Designing a minibinder against a YceI family protein

The target is a YceI family protein from a Saprospirales bacterium, possibly a single domain of it: MIGSFALQSQNIYYSREARISFYSKAPLEDIEAHNNRGSSVIDFDNCRIESSVLIRGFMFEKSLMQEHFNENYMESHKYPRATFKGTFVNCEEITIDSDGTYPFTVEGELEMREITGDVIAEGEIVVENGQISGKAEFTVKVTDYNIRIPALVSDNIARAIDVRIEANYQKLDR

The starting binder has 77 residues: MSLEQLLKNLEKLENILKKVFGKKNPEFAEEIDKIFKKLYKYVEKNGPSEETIKTVGFVIWLDFGPPGIKAFKKILQ

Predicted structure:
Amino acid sequence: MIGSFALQSQNIYYSREARISFYSKAPLEDIEAHNNRGSSVIDFDNCRIESSVLIRGFMFEKSLMQEHFNENYMESHKYPRATFKGTFVNCEEITIDSDGTYPFTVEGELEMREITGDVIAEGEIVVENGQISGKAEFTVKVTDYNIRIPALVSDNIARAIDVRIEANYQKLDR
Amino acid sequence: MSLEQLLKNLEKLENILKKVFGKKNPEFAEEIDKIFKKLYKYVEKNGPSEETIKTVGFVIWLDFGPPGIKAFKKILQ
């Protein structure tokens, strides 16, 4: 997790309990799942973020949909993780030494099912009494990751999935 | 396809999916009951239009995946 960050960085923050949710509104059924076991590392000195989550950690209200998600769409036994690597576009505007709410843009790559796609995420870093937390949102098109949509339903599918991430970070002591 | 025929075909589909998925886990059988109650209601309200069939197919795909949509296509023949 941390091996991609520069050894000289002094402002590395991490979370092992990042909360990732995805949502899409659909006819008759909303798609919603939650995973509370995400890993995330921010290197504020080099403006980089890396995050990872186990696909099997996503929980659905309906167990049948959860099993189908893992077995038939994600094939989570073959492709166990989603991983993200990105860079803060406006990193110099985030001042971790000062309390405040700092909007950000992250540009990066999301890998799922051994397929890498570009992502632009928007969010905020909140600094309060030395505590750092963050939230971010982006969208994913399921077809970008080779998830097959049958022709019978292709006109009715929500093609973009809204992803929401929240995390509280701890400083890595070096 | 008439409304009556679509509803009969959905009953056949429900029975197939209960055999395939319902025996794997008792919770799945209950979930299948709830899904199909919603589908019957939707079909009865909206009639057997192409849009209705696509919406039903979408729900089947979401909840049951490729095996479900394959069975759904068969009952539409």

The site on the target includes a helical stretch from S63 to Y73, the neighbouring K62, a strand and loop segment from A26 to I31, and a largely nonpolar patch around P150, L152, V153 and I157. All structures and outcomes here are computed, and none has been tested by experiment. Every substitution is in the binder, and each trial modifies the running best, initially the starting design.

Q: What is the predicted outcome of F58→V/G65→W/F72→T for complex formation?

A: Complex formation is predicted to be disfavoured. In helix 3, V58 reaches target N156 but loses the phenylalanine's contact with A26. W65 puts a large ring against target H68 and N72, while T72 lets go of target L152, as do binder I69 and K73. Uncovering that leucine may contribute, though no substitution is tested alone.

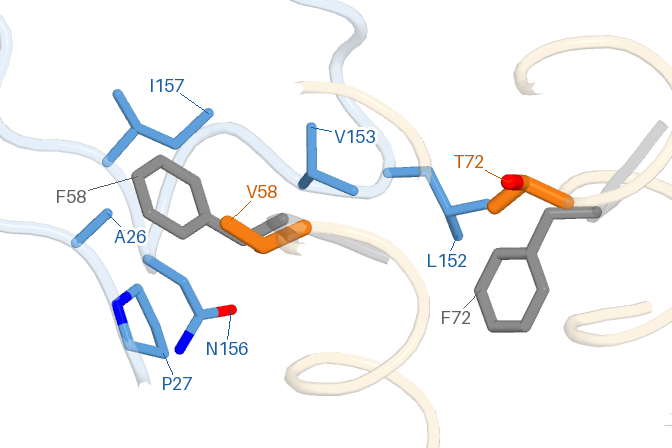
F58→V and F72→T near target A26, P27, L152 and I157, with old side chains gray, new ones orange and target residues blue. In every panel, a dashed line is a polar contact in that particular model; the description keeps to bonds found in a majority of the models.

Q: Does F28→Y weaken binding?

A: No, predicted binding looks about the same. The helix 2 ring still lies against target S63, L64 and E67, and its new hydroxyl hydrogen bonds to E67. That bond may only repay the cost of taking both groups out of water. The starting design stays.

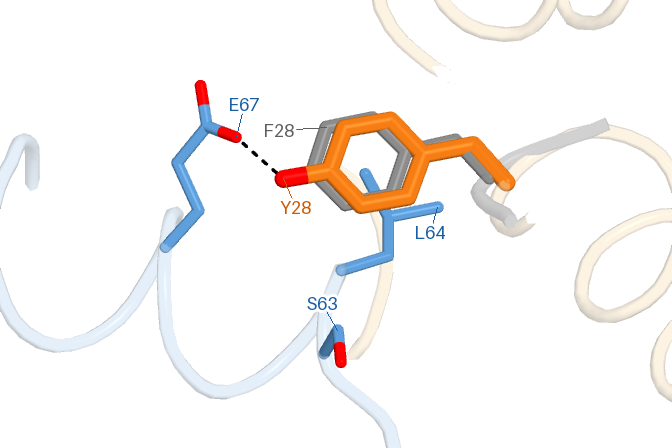
F28→Y beside target S63, L64 and E67.

Q: Does K24→Y/K54→H/W61→Y/G65→S bind more tightly or more loosely than the running best?

A: Far more loosely, by prediction, and the model cannot place the binder reliably. The substitutions remove the lysines that paired with target E67 and D155, shrink the tryptophan that rested on target Y73, I149, P150 and V153, and replace a loop glycine. Without dependable new contacts, the cause remains open.

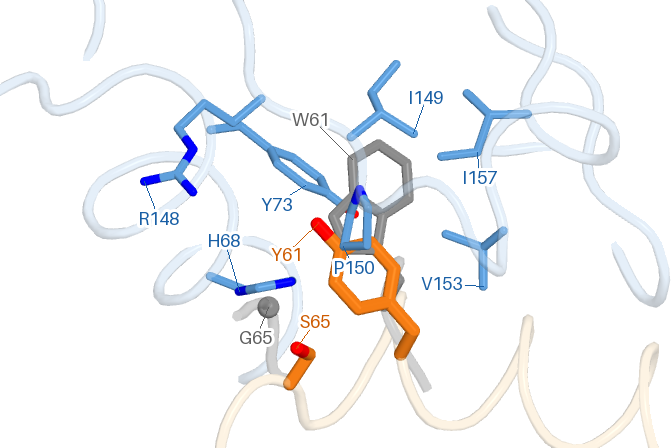
W61→Y and G65→S with target H68, Y73, P150 and V153.

Q: Would you expect E31→H/K38→R/E51→K to loosen the binder's hold?

A: Yes, the modelled hold loosens. Binder E31 in helix 2 accepted hydrogen bonds from the backbone of target S63 and L64, whereas H31 only touches K62. R38 brings positive charge close to that same target lysine, and position 51 stays off the interface. Both the lost bonds and the repulsion could matter.

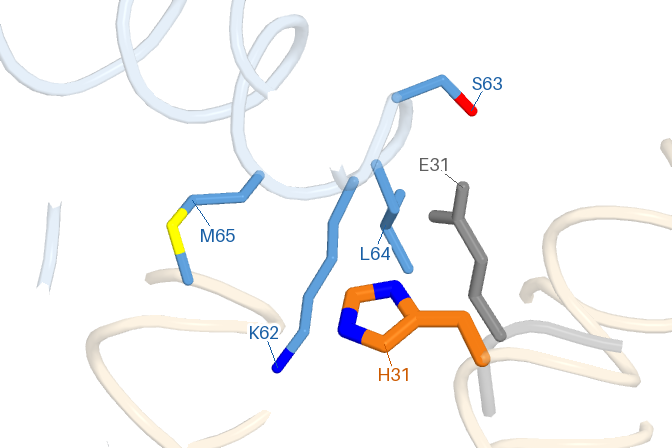
E31→H next to target K62, S63 and L64.

Q: Tell me whether I69→F leaves binding better or worse than the running best.

A: Better, in the prediction. In helix 4, the isoleucine met target P150 and L152, and the larger ring extends to V153 as well. Fuller cover of this nonpolar patch probably explains the gain. Elsewhere, binder K38 pairs with target E29 and binder F58 reaches N156, while binder K73 leaves L152. This becomes the running best.

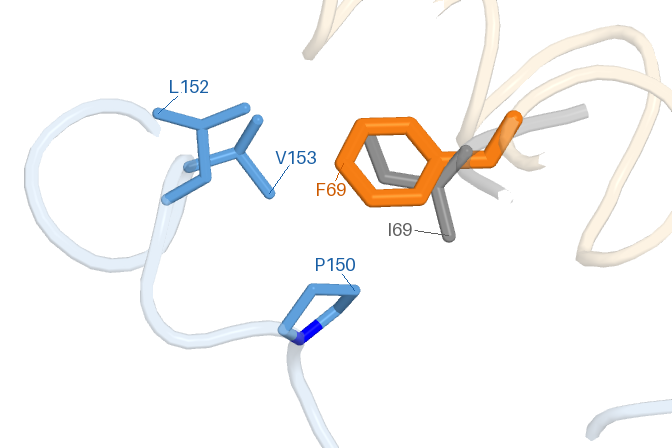
I69→F against target P150, L152 and V153.

Q: How is V59→L/L62→F/F64→Y predicted to affect complex formation?

A: It is predicted to be strongly disfavoured. All these substitutions enlarge helix 3 side chains. L59 still meets target L28, F62 keeps target I31 and M65 but leaves E29, and Y64 stays on target L64. Backbone hydrogen bonds to target Y73 and H68 appear, but binder F28 loses target E67 and the K38 salt bridge breaks. The extra bulk may shift a closely fitted surface.

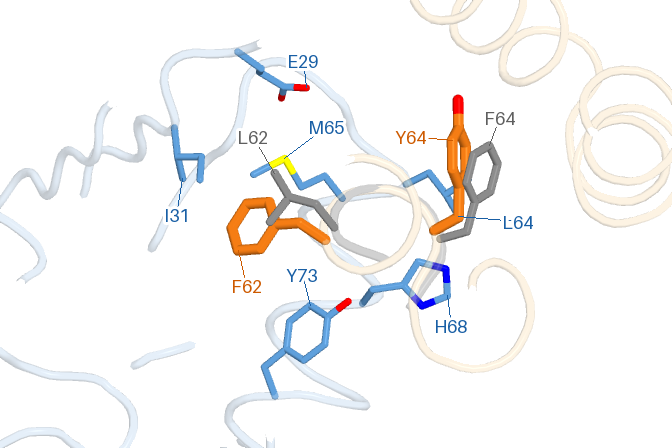
L62→F and F64→Y among target I31, L64, M65, H68 and Y73.

Q: Does I53→Y/D63→N/P67→K weaken binding?

A: No, it is predicted to strengthen it. Y53 in helix 3 reaches target L152, which the isoleucine did not hold. Binder D63 formed a salt bridge with target K62 but sat near the negative E29; neutral N63 gives up both and makes a backbone hydrogen bond with target H68. K67 has no lasting contact. Added nonpolar cover and relief of repulsion are both plausible causes, and all three substitutions carry forward.

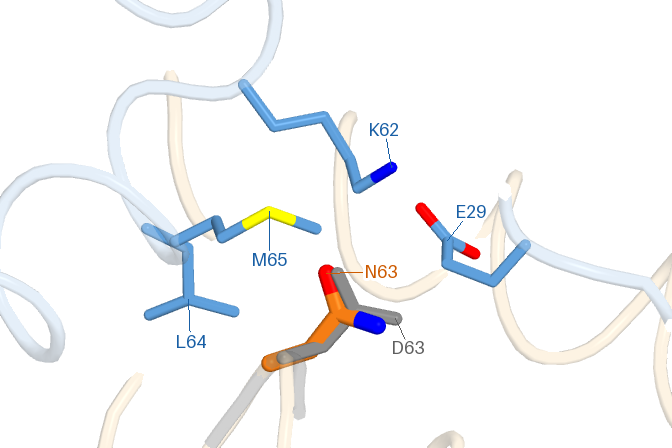
D63→N near target E29 and K62.

Q: Would you say F58→Y binds more tightly or more loosely than the running best?

A: Neither; it is predicted to bind about as well. The ring keeps target A26, V153, N156 and I157, and the hydroxyl bonds to the backbone of target E29, while binder W61 loses target I149. The position seems to tolerate a polar tip without profiting from it, so F58 stays for this step.

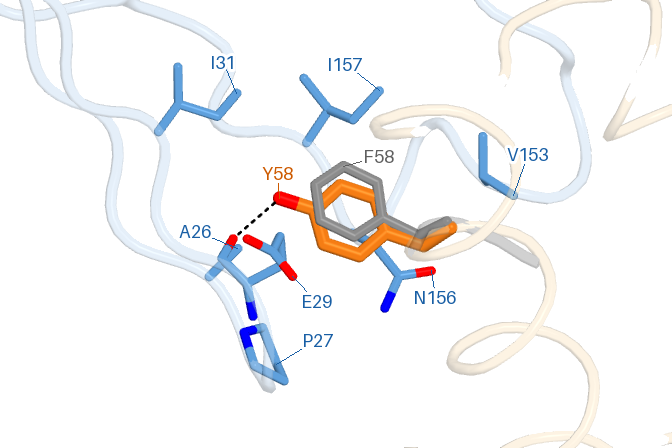
F58→Y with target A26, E29, V153, N156 and I157.

Q: Would you expect E31→R/I35→S/W61→Y/N63→R to loosen the hold on the target?

A: Yes, the computed hold is much looser. R31 bonds to target S63 but loses the glutamate's backbone bonds, and S35 abandons target K62. Y61 keeps target Y73 and P150 and bonds to the R148 backbone, but no longer reaches I149 or I157. R63 pairs with target E29 while crowding the positive K62, mirroring the aspartate's conflict. Any of these could contribute.

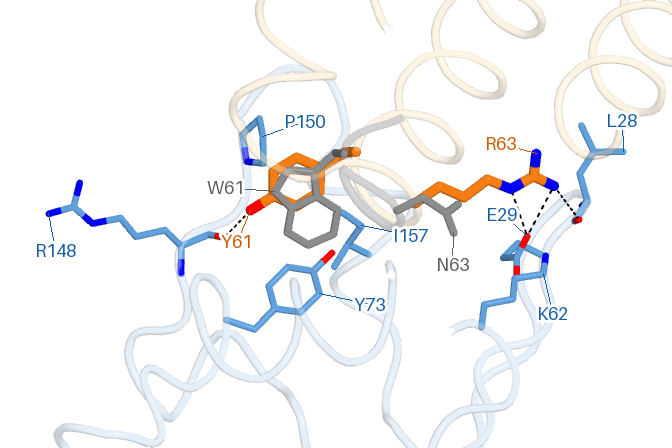
W61→Y and N63→R with target E29, K62, Y73, R148 and P150.

Q: Tell me whether F21→V/E31→K/E51→Q/F69→M leaves binding better or worse.

A: Much worse, according to the model. V21 in helix 1 loses the phenylalanine's contacts with target L64 and H68, and K31 only grazes target S63, without the backbone bonds. Q51 just brushes target N156, and M69 keeps the same partners as F69. The losses cluster on the target's helical stretch, which suggests the damage lies there.

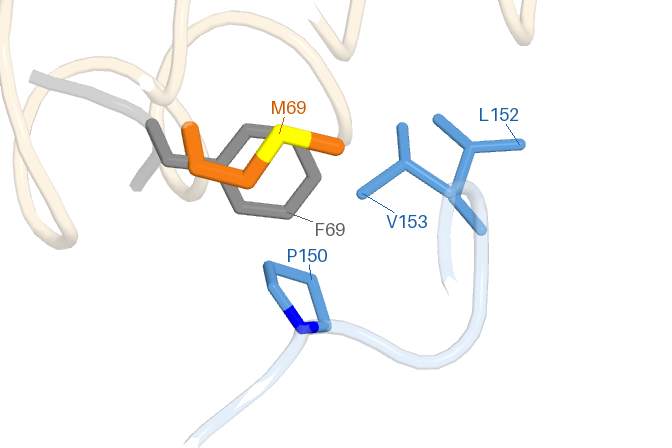
F69→M over target P150, L152 and V153.

Q: What does the model predict for complex formation with E31→M/E51→R/L62→Y/P66→S?

A: It is predicted to be heavily disfavoured, and no trustworthy arrangement emerges. Methionine cannot reproduce the hydrogen bonds of binder E31, tyrosine adds bulk where binder L62 met target E29, I31 and M65, and serine replaces the proline resting on target N72. Binder E51 had no stable partner. The effects cannot be separated.

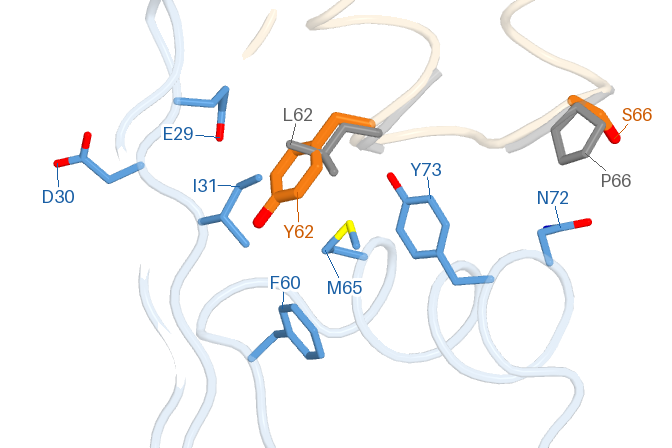
L62→Y and P66→S near target E29, I31, M65 and N72.

Q: Does F28→M/N63→D/P66→Q weaken binding?

A: Yes, it is predicted to. M28 keeps target L64 but loses S63 and E67, and Q66 only skims target N72, where proline made steady contact. D63 restores both the salt bridge with target K62 and the repulsion from E29. This fits a preference for a neutral residue at binder position 63, without proving it.

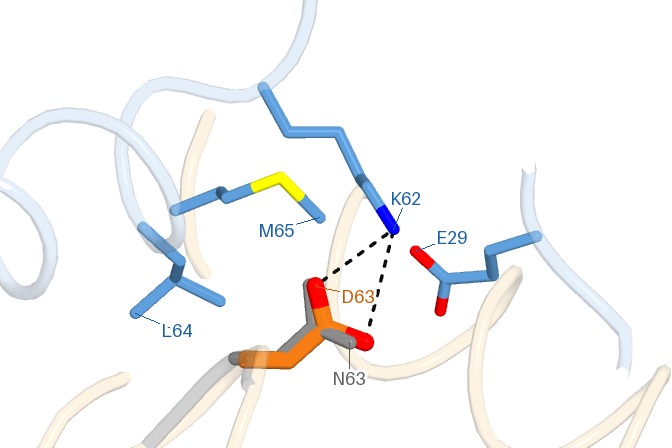
N63→D beside target E29 and K62.

Q: Could you tell me whether F28→Y/E30→K/E31→Q/F58→L binds more tightly or more loosely than the running best?

A: More tightly, by prediction. Y28 again hydrogen bonds to target E67, and K30 makes no lasting contact. Q31 still touches target K62 and bonds to S63 and the L64 backbone, preserving much of the glutamate's role. L58 trades target A26 for P27 while keeping V153, N156 and I157. Binder N63 now bonds to both target E29 and K62, although binder E27 loses its bond to S63 and binder K54 its salt bridge with D155. Y28 alone made little difference earlier, and no single substitution can be credited. The whole set carries forward.

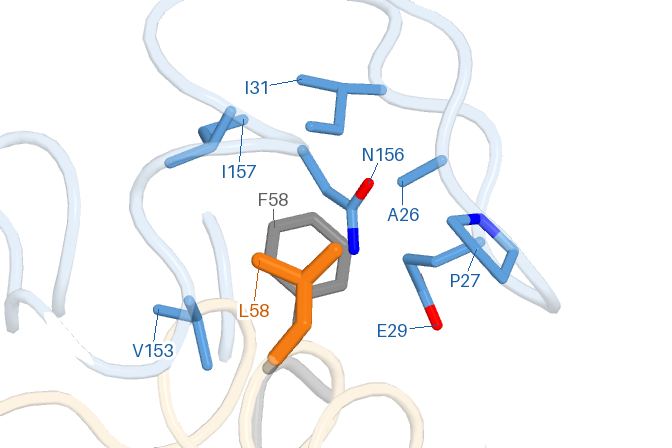
F58→L among target A26, P27, V153, N156 and I157.

Q: Would you expect G65→Q to loosen the binder's hold?

A: Yes, the predicted hold loosens greatly. The glycine, in the loop between helices 3 and 4, only brushed target H68 and N72. Q65 makes backbone hydrogen bonds with both, but binder P66 leaves target N72, binder N63 loses its bond to E29, and binder K54 leaves L152. The turn probably needs glycine's flexibility or small size, consistent with the poorer designs containing W65 and S65.

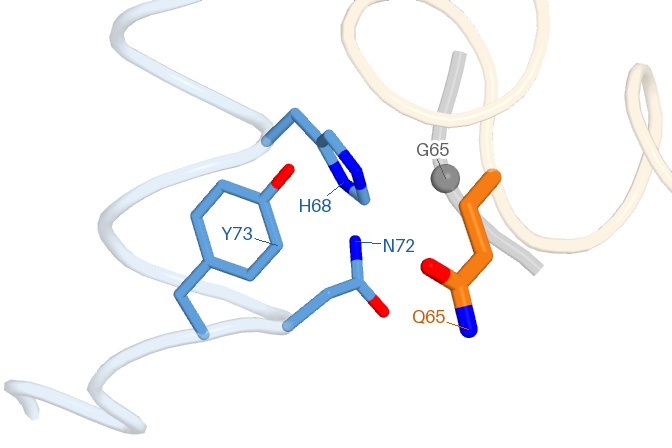
G65→Q next to target H68, N72 and Y73.

Q: Tell me whether F64→Y leaves binding better or worse than the running best.

A: Far worse, in the model. The ring at the end of helix 3 still meets target L64, while binder Y28 loses its packing against target E67. These contacts do little to explain so large a drop. A hydroxyl may be hard to accommodate here, which would also fit the earlier poor result containing Y64.

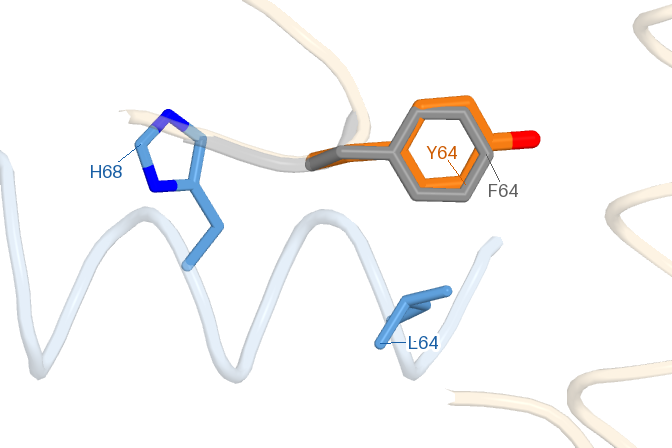
F64→Y beside target L64 and H68.

The best design overall comes from the thirteenth trial and carries F28→Y/E30→K/E31→Q/I53→Y/F58→L/D63→N/P67→K/I69→F. It is predicted to bind far better than the start, with a confidently modelled interface.

Its sequence is: MSLEQLLKNLEKLENILKKVFGKKNPEYAKQIDKIFKKLYKYVEKNGPSEETYKTVGLVIWLNFGPKGFKAFKKILQ

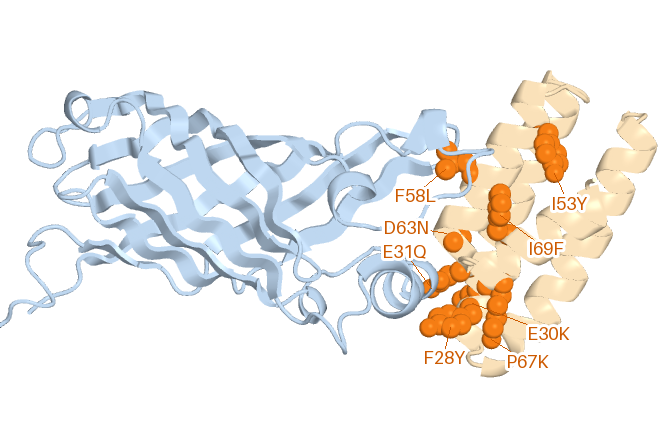
The final complex, with the target pale blue, the binder pale orange and side chains that differ from the start as orange spheres.

The predictions favour broad nonpolar cover of the target's P150, L152 and V153. Binder F69 has the clearest individual support, with Y53 and W61 alongside and L58 reaching P27 and I157. Target L64 is covered by binder F21, F64 and an aromatic residue at position 28. Binder Y42, T55 and V59 meet target L28, and binder L62 meets target I31.

At the polar positions, the predictions favour glutamine or glutamate at binder position 31 to bond with the target backbone near S63 and L64, and neutral asparagine at 63 between the oppositely charged target E29 and K62. Binder K24 keeps its salt bridge with target E67.

The clearest things to avoid are replacing binder G65 and adding a hydroxyl to F64. Larger rings at 62, tyrosine at 61, positive residues at 31 and loss of P66 also look unfavourable, though only in combination with other substitutions. An extra hydrogen bond does not by itself ensure better predicted binding.